Biochemist: The target is a 4-carboxymuconolactone decarboxylase domain protein from Rhodothermales.

Target sequence: MATTTAEETAAEQVHEKAEQALGFVPNLITEITDENPAVADAYLTSQALVEEGGVLSAAEQQAVILAVSSYNDCHYCTKAHAVAGQQAGLDAETVETINEGGLPSDDRLKSLVRATRRIFGKRGWLSDVDEAEFADLGLERPELYEIVALAGIKTISNYVNHIADTEVDEPFQT

Starting minibinder sequence: SAEEAADQLARFQFNQFKPVLKKSIRQEGLDGALEVLKRAEGLDPKYKEQLAEFAAEELRKEAERRQ

Predicted starting complex, target first:
Amino acid sequence: MATTTAEETAAEQVHEKAEQALGFVPNLITEITDENPAVADAYLTSQALVEEGGVLSAAEQQAVILAVSSYNDCHYCTKAHAVAGQQAGLDAETVETINEGGLPSDDRLKSLVRATRRIFGKRGWLSDVDEAEFADLGLERPELYEIVALAGIKTISNYVNHIADTEVDEPFQT
Amino acid sequence: SAEEAADQLARFQFNQFKPVLKKSIRQEGLDGALEVLKRAEGLDPKYKEQLAEFAAEELRKEAERRQ
């Protein structure tokens, strides 16, 4: 049947993308793909595009992702991105601090985490004063829009993990 | 199994180091590559070798792009 074959092909393509991007198919990706492969494809594709083309460094992107995931209270994502964050250059103390809701000591990472939480707390309604404050800290619209993108993309995984009670993959249980 | 989980972690780490290397090289050239490779010291030797080969290729591409 054409619809069934198209869904099977879509799921296979998503699994291939996950293997290429992550080295295996994590439980999160299996869960999304089993229910809606188009959502899994959109998630992996958008994440790859922002990671490659974004203005933040890899370490800065991971700090934002950890802040988003801890803000949304996603245990799965805080565990997975603790591993990815250290690969990108975050030290363990920084990862732990962000995951606990604190502010890292590095001034740049602190600014990014503050902006991330401010954007969530205000649902994106930043005032001119907010923007000026962040601009003084080196976070202008290119950085702020990337934070918004990372927040949106990671909320997909954060909320799916809440709905599905996704089990943390053994490789991420460090 | 524990062996399978360790291999999955090594594959994950390797695939996470690749985009980090690419971005670090684009931003900091050789210094960026060396910093990332230092962080990868604990990676499974098979993947560490592949990562070094990937870094060498990305450095070559970056040198050509800057000309």

All structures and binding outcomes here are computer predictions, not measurements.

What do the binder substitutions Q8K and K23R do?

Structural biologist: Both sit in the binder's first helix. Q8 lies against target F24 and P171, while K23 hydrogen-bonds to the target backbone at E51, G54 and L56 and rests on S57 and A58. Predicted binding is weaker, so the parent sequence stays. K8 keeps its neighbours; R23 keeps the hydrogen bonds but loses the packing, perhaps because arginine's broad tip fits this loop less well.

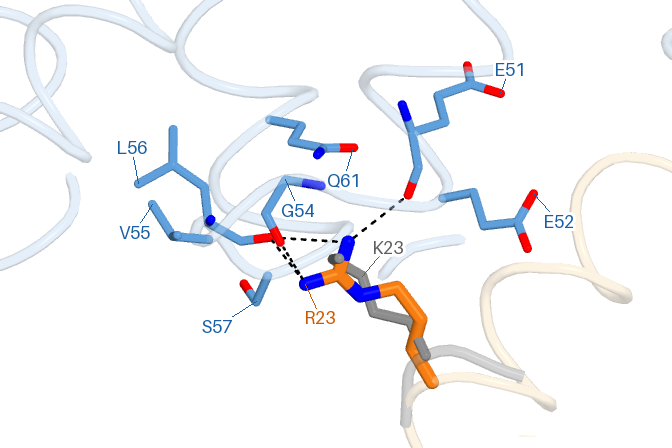
K23R beside target E51, G54, L56 and S57, with the old side chain gray, the new one orange and target residues blue. In every panel, a dashed line is a polar contact in that particular model; a bond that most other predictions lack is treated as absent in the text.

Biochemist: What about F12M with F17L?

Structural biologist: In the same helix, F12 nestles among target L22, F24, V83, A84 and F172, and F17 touches target Q87. This variant has much weaker predicted binding and no reliable bound structure. Flexible methionine may fill that hydrophobic patch poorly, though the substitutions aren't separated.

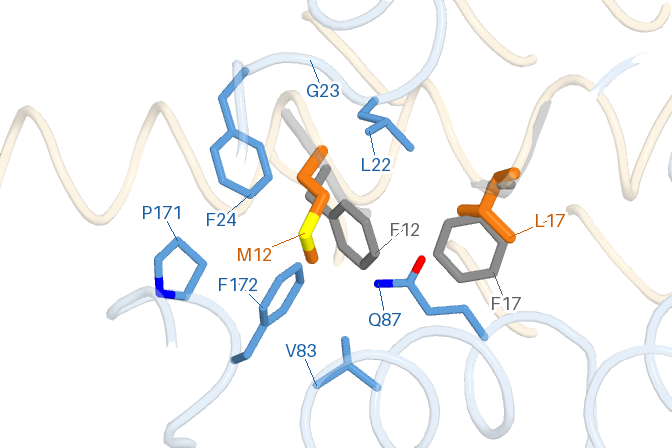
F12M and F17L with target L22, F24, V83, Q87 and F172.

Biochemist: And L9Y with R39A?

Structural biologist: L9 touches target P171. R39, in the second helix, hydrogen-bonds to the backbone of target Q87 and A88 and lies against G89. Predicted binding is far weaker. The binder can't be placed with confidence, so crowding by tyrosine and alanine's short reach are only possible explanations.

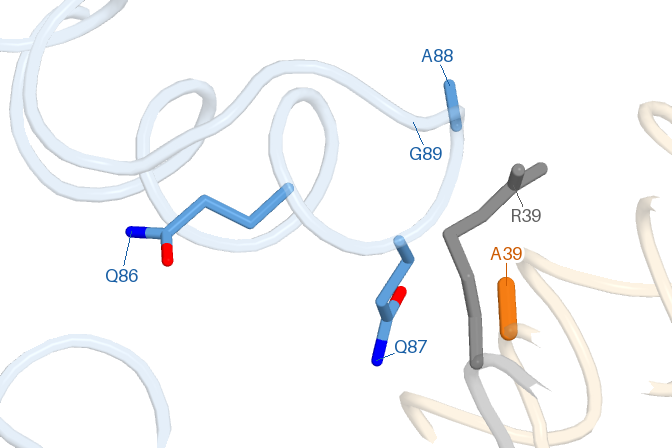
R39A near target Q87, A88 and G89.

Biochemist: How does A5G with F12Q fare?

Structural biologist: A5, early in the first helix, touches target E170, and F12 occupies the hydrophobic patch. Predicted binding weakens sharply, leaving no dependable complex to inspect. Polar glutamine probably suits that patch badly, and glycine may loosen the helix.

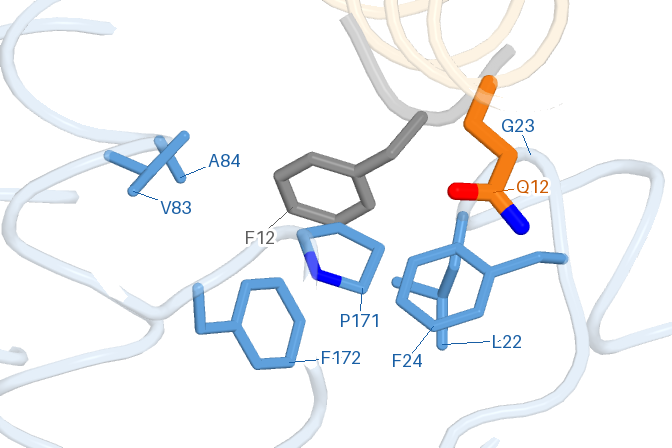
F12Q among target L22, F24, V83, A84 and F172.

Biochemist: What happens with A5T and R39Y?

Structural biologist: A5 meets target E170, and R39 bonds to the target backbone at Q87 and A88. The variant is predicted to bind more weakly. T5 adds a hydrogen bond to target E170 and contact with P171, but Y39 only touches target G89, and binder Q8 leaves target F24. The losses may outweigh the gains.

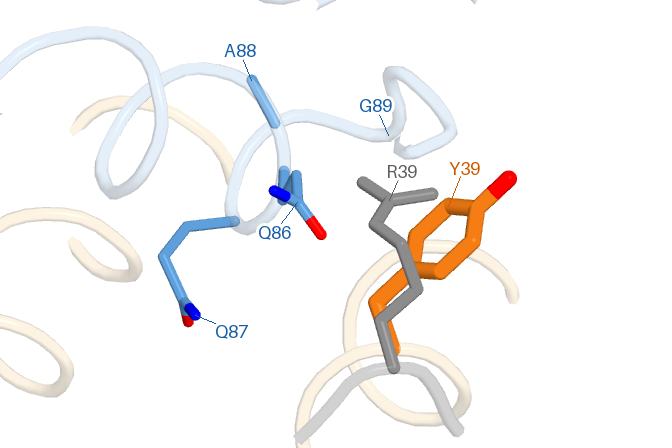
R39Y beside target Q86 through G89.

Biochemist: Suppose F12I, F17L and K23R come together?

Structural biologist: F12 fills the hydrophobic patch, F17 meets target Q87, and K23 holds the target loop around G54. Predicted binding is much weaker, with no trustworthy arrangement of the chains. Branched isoleucine may be a poor stand-in for a flat ring, but the other substitutions could contribute.

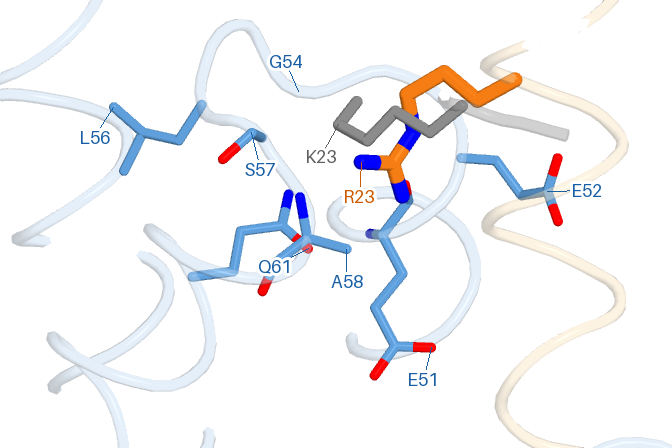
K23R with target E51, G54, L56, S57 and A58.

Biochemist: What about Q8M with R39Y?

Structural biologist: Q8 contacts target F24 and P171, and R39 bonds to the backbone of target Q87 and A88. The result is weaker predicted binding. M8 keeps its partners, while Y39 retains only target G89. That points to the lost hydrogen bonds, with nothing evident to compensate.

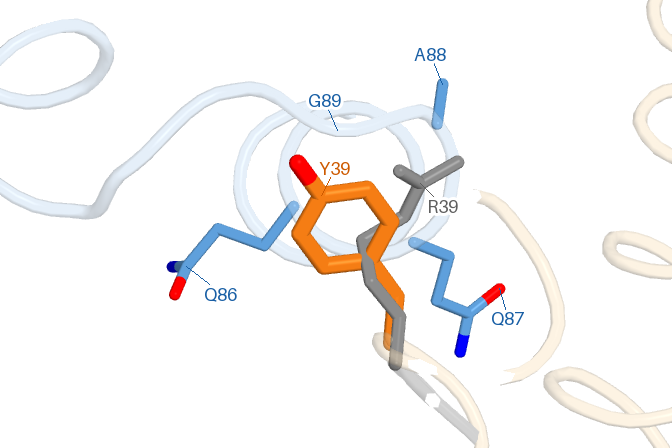
R39Y near target Q87, A88 and G89.

Biochemist: And N15V with L43I?

Structural biologist: N15, in the first helix, lies against target A21 and L22; L43 is in a binder loop with no lasting target contact. Predicted binding is stronger, and this becomes the parent sequence. V15 also reaches target G23, while I43 stays off the interface. Binder Q13 gains a backbone hydrogen bond with target Q87, and binder K22 settles against target E52. Valine plausibly suits its nonpolar neighbours better than asparagine, though I43 could help indirectly.

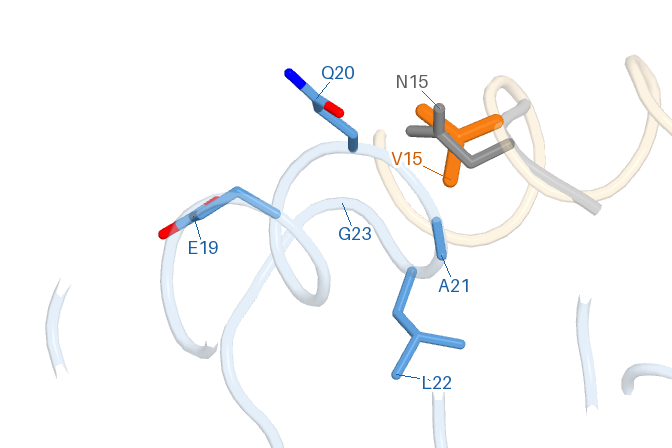
N15V beside target A21, L22 and G23.

Biochemist: What do Q8N and L9F do?

Structural biologist: Both old residues touch target P171, and Q8 also meets target F24. Predicted binding becomes far weaker. F9 still contacts P171, but N8 only grazes its partners. Binder Q13 loses target Q87, and binder Q16 loses a hydrogen bond to the backbone of target A21. A shorter side chain beside a bulkier one may shift the helix.

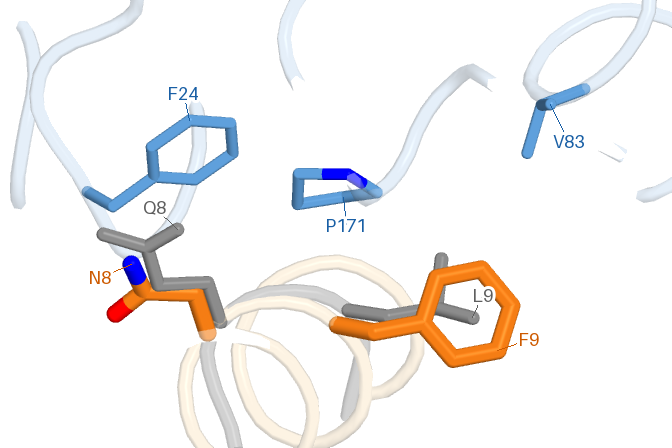
L9F and Q8N with target F24, V83 and P171.

Biochemist: How about F17L, V20T and D31K?

Structural biologist: F17 touches target Q87, V20 sits against target A58 and A88, and D31, in the second helix, has no stable target partner. Predicted binding is essentially unchanged, so the parent sequence stays. L17 keeps Q87, while T20 keeps only A58. Binder Q13 and R39 lose hydrogen bonds with Q87, and K23 leaves A58. Those losses seem tolerable or offset, suggesting that F17L wasn't the main problem in earlier variants.

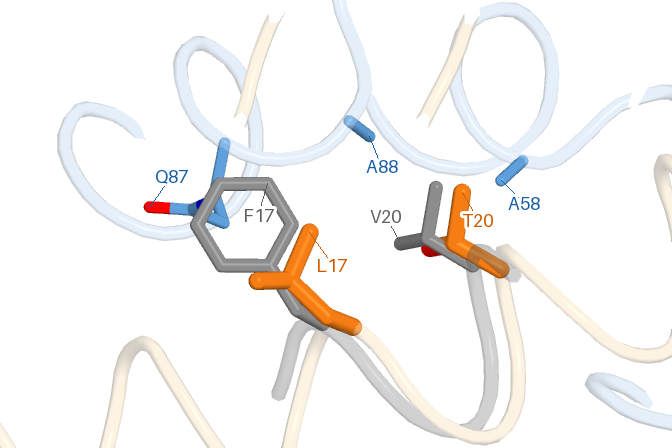
V20T and F17L near target A58, Q87 and A88.

Biochemist: What about R11K with F12H?

Structural biologist: R11 touches target G23 and bonds to its backbone; F12 contacts target L22, F24, V83 and F172. Much weaker binding is predicted. K11 trades that bond for a salt bridge with target E19. H12 bonds to the backbone of L22 but loses V83, and binder Q16 loses its bond to target A21. A smaller, polar ring probably covers the hydrophobic patch less well.

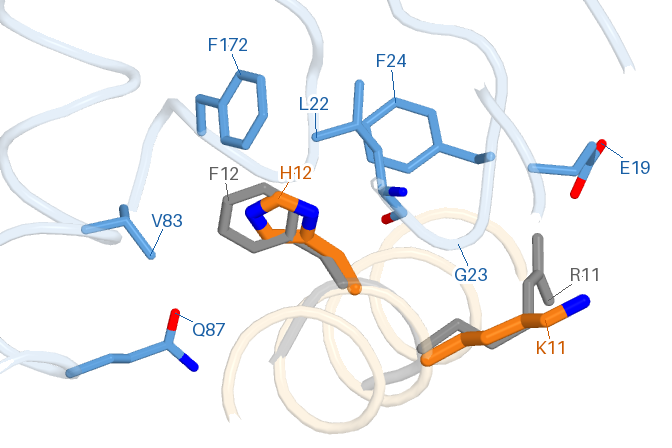
F12H and R11K with target E19, L22, G23, F24 and V83.

Biochemist: And K23R with Q27T?

Structural biologist: In this parent sequence, K23 bonds to the backbone of target G54 and L56 and lies along S57, A58 and Q61. Binder Q27, a helical turn later, also bonds to L56's backbone. Predicted binding weakens. R23 adds a bond to the backbone of target E51 but loses the packing, and T27 has no persistent contact. Lysine's fit and glutamine's reach may both matter.

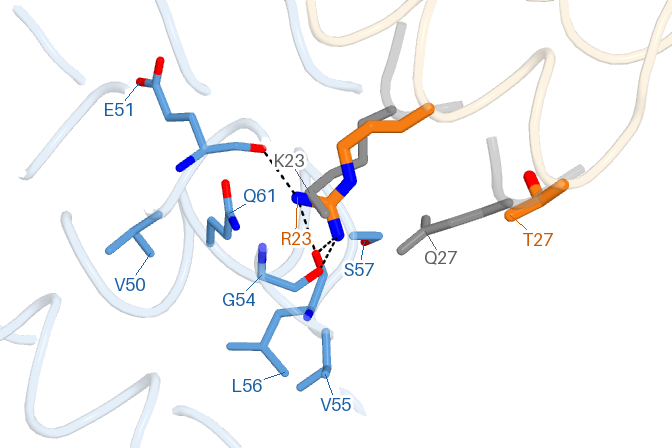
K23R and Q27T beside target E51, G54, L56 and Q61.

Biochemist: What comes of D7E, K18Q and R39L?

Structural biologist: D7 and K18, in the first helix, don't consistently touch the target; R39 bonds to the backbone of target Q87 and A88. Predicted binding is weaker. E7 and Q18 remain uninvolved, and L39 touches only target G89. Leucine's side chain cannot donate hydrogen bonds, which probably costs this variant.

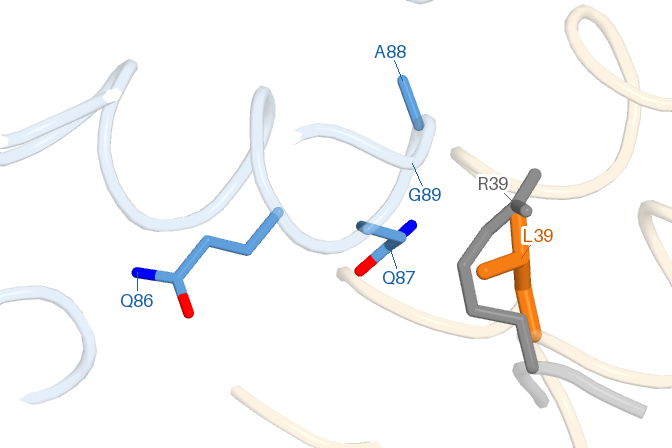
R39L beside target Q87, A88 and G89.

Biochemist: How do Q8V, R11H and K23N fare?

Structural biologist: Q8 meets target F24 and P171, R11 bonds to target G23, and K23 holds the target's G54 loop. This variant's predicted binding is far weaker. V8 and H11 preserve their contacts. N23 bonds to the target backbone at E51 and L56 and touches S57, but loses G54, A58 and Q61. Binder R26 picks up target G53 and G54, while L9 leaves target P171. Asparagine may be too short, though its effect isn't isolated.

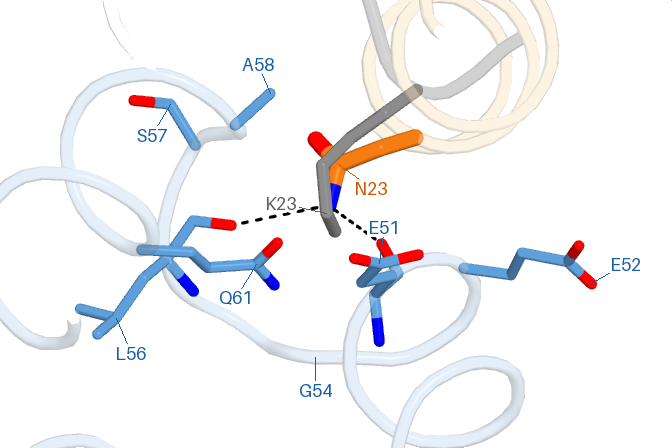
K23N with target E51, G54, L56, S57 and Q61.

Biochemist: What about P19K with V20T?

Structural biologist: P19, within the first helix, touches target E51, and V20 meets target A58 and A88. Predicted binding strengthens, making this the parent sequence. K19 forms a salt bridge with E51, and both touches target A21 and bonds to its backbone. T20 keeps only A58, and the contacts gained earlier by binder Q13, V15 and K22 lapse. Lysine likely helps by pairing with the negative charge and replacing a helix-disrupting proline, although T20 may contribute.

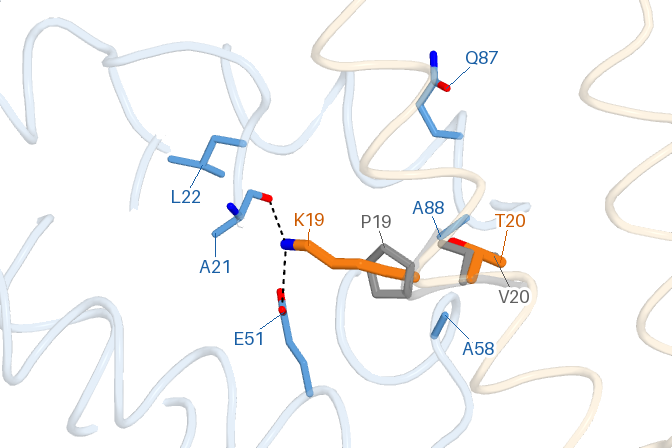
V20T and P19K near target A21, E51, A58 and A88.

Biochemist: And F17L, K18Q and R39L?

Structural biologist: F17 touches target Q87, K18 has no regular target partner, and R39 bonds to the backbone of target Q87 and A88. Predicted binding is stronger, and these substitutions are kept. L17 retains Q87, Q18 stays uninvolved, and L39 touches only target G89. Binder T20 now bonds to Q87's backbone and contacts A88, while binder Q16 reaches target A84. Threonine's hydroxyl may take over part of arginine's role, which valine couldn't do in the earlier R39L variant, but other substitutions differ too.

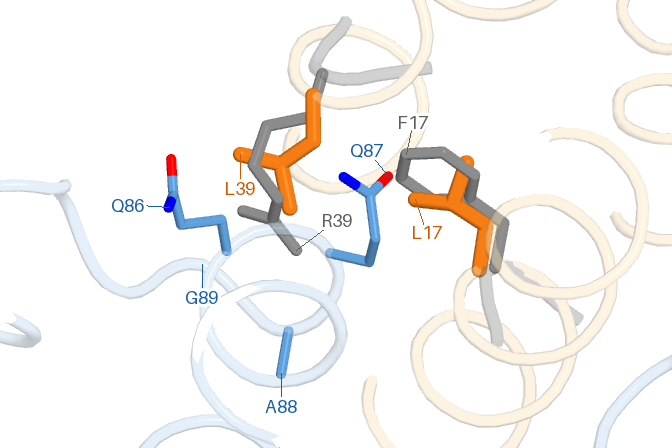
R39L and F17L beside target Q86 through G89.

Biochemist: Which design comes out best overall?

Structural biologist: That variant, whose predicted binding is far stronger than the starting design's, with a confidently modelled interface. It carries N15V, F17L, K18Q, P19K, V20T, R39L and L43I.

Final sequence: SAEEAADQLARFQFVQLQKTLKKSIRQEGLDGALEVLKLAEGIDPKYKEQLAEFAAEELRKEAERRQ

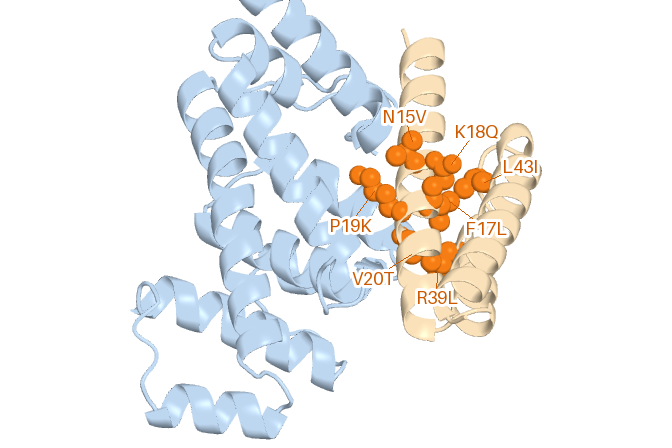
The final complex, with the target pale blue, the binder pale orange and side chains that differ from the start as orange spheres.

Biochemist: So what does this target want from a binder?

Structural biologist: The predictions favor a helix that spans a hydrophobic patch and a loop with exposed backbone. At the patch, they favor phenylalanine at binder position 12, against target L22, F24, V83, A84 and F172; every variant replacing it has far weaker predicted binding, though each carries other substitutions. Around it, Q8 and L9 cover target P171, R11 bonds to the backbone of target G23, and a small nonpolar residue at 15 meets target A21 and L22.

Toward the loop, they favor long polar side chains: lysines at binder positions 19 and 22 to pair with target E51 and E52, and K23 and Q27 to hydrogen-bond to the target backbone around L56. The backbone of target Q87 seems to prefer a donor too, either binder R39 or, alongside L39, T20.

The predictions argue against variants with arginine or asparagine at 23, aromatic residues at 9, or a replacement for R39 while position 20 is still valine. They also suggest that a new hydrogen bond needn't make up for lost packing.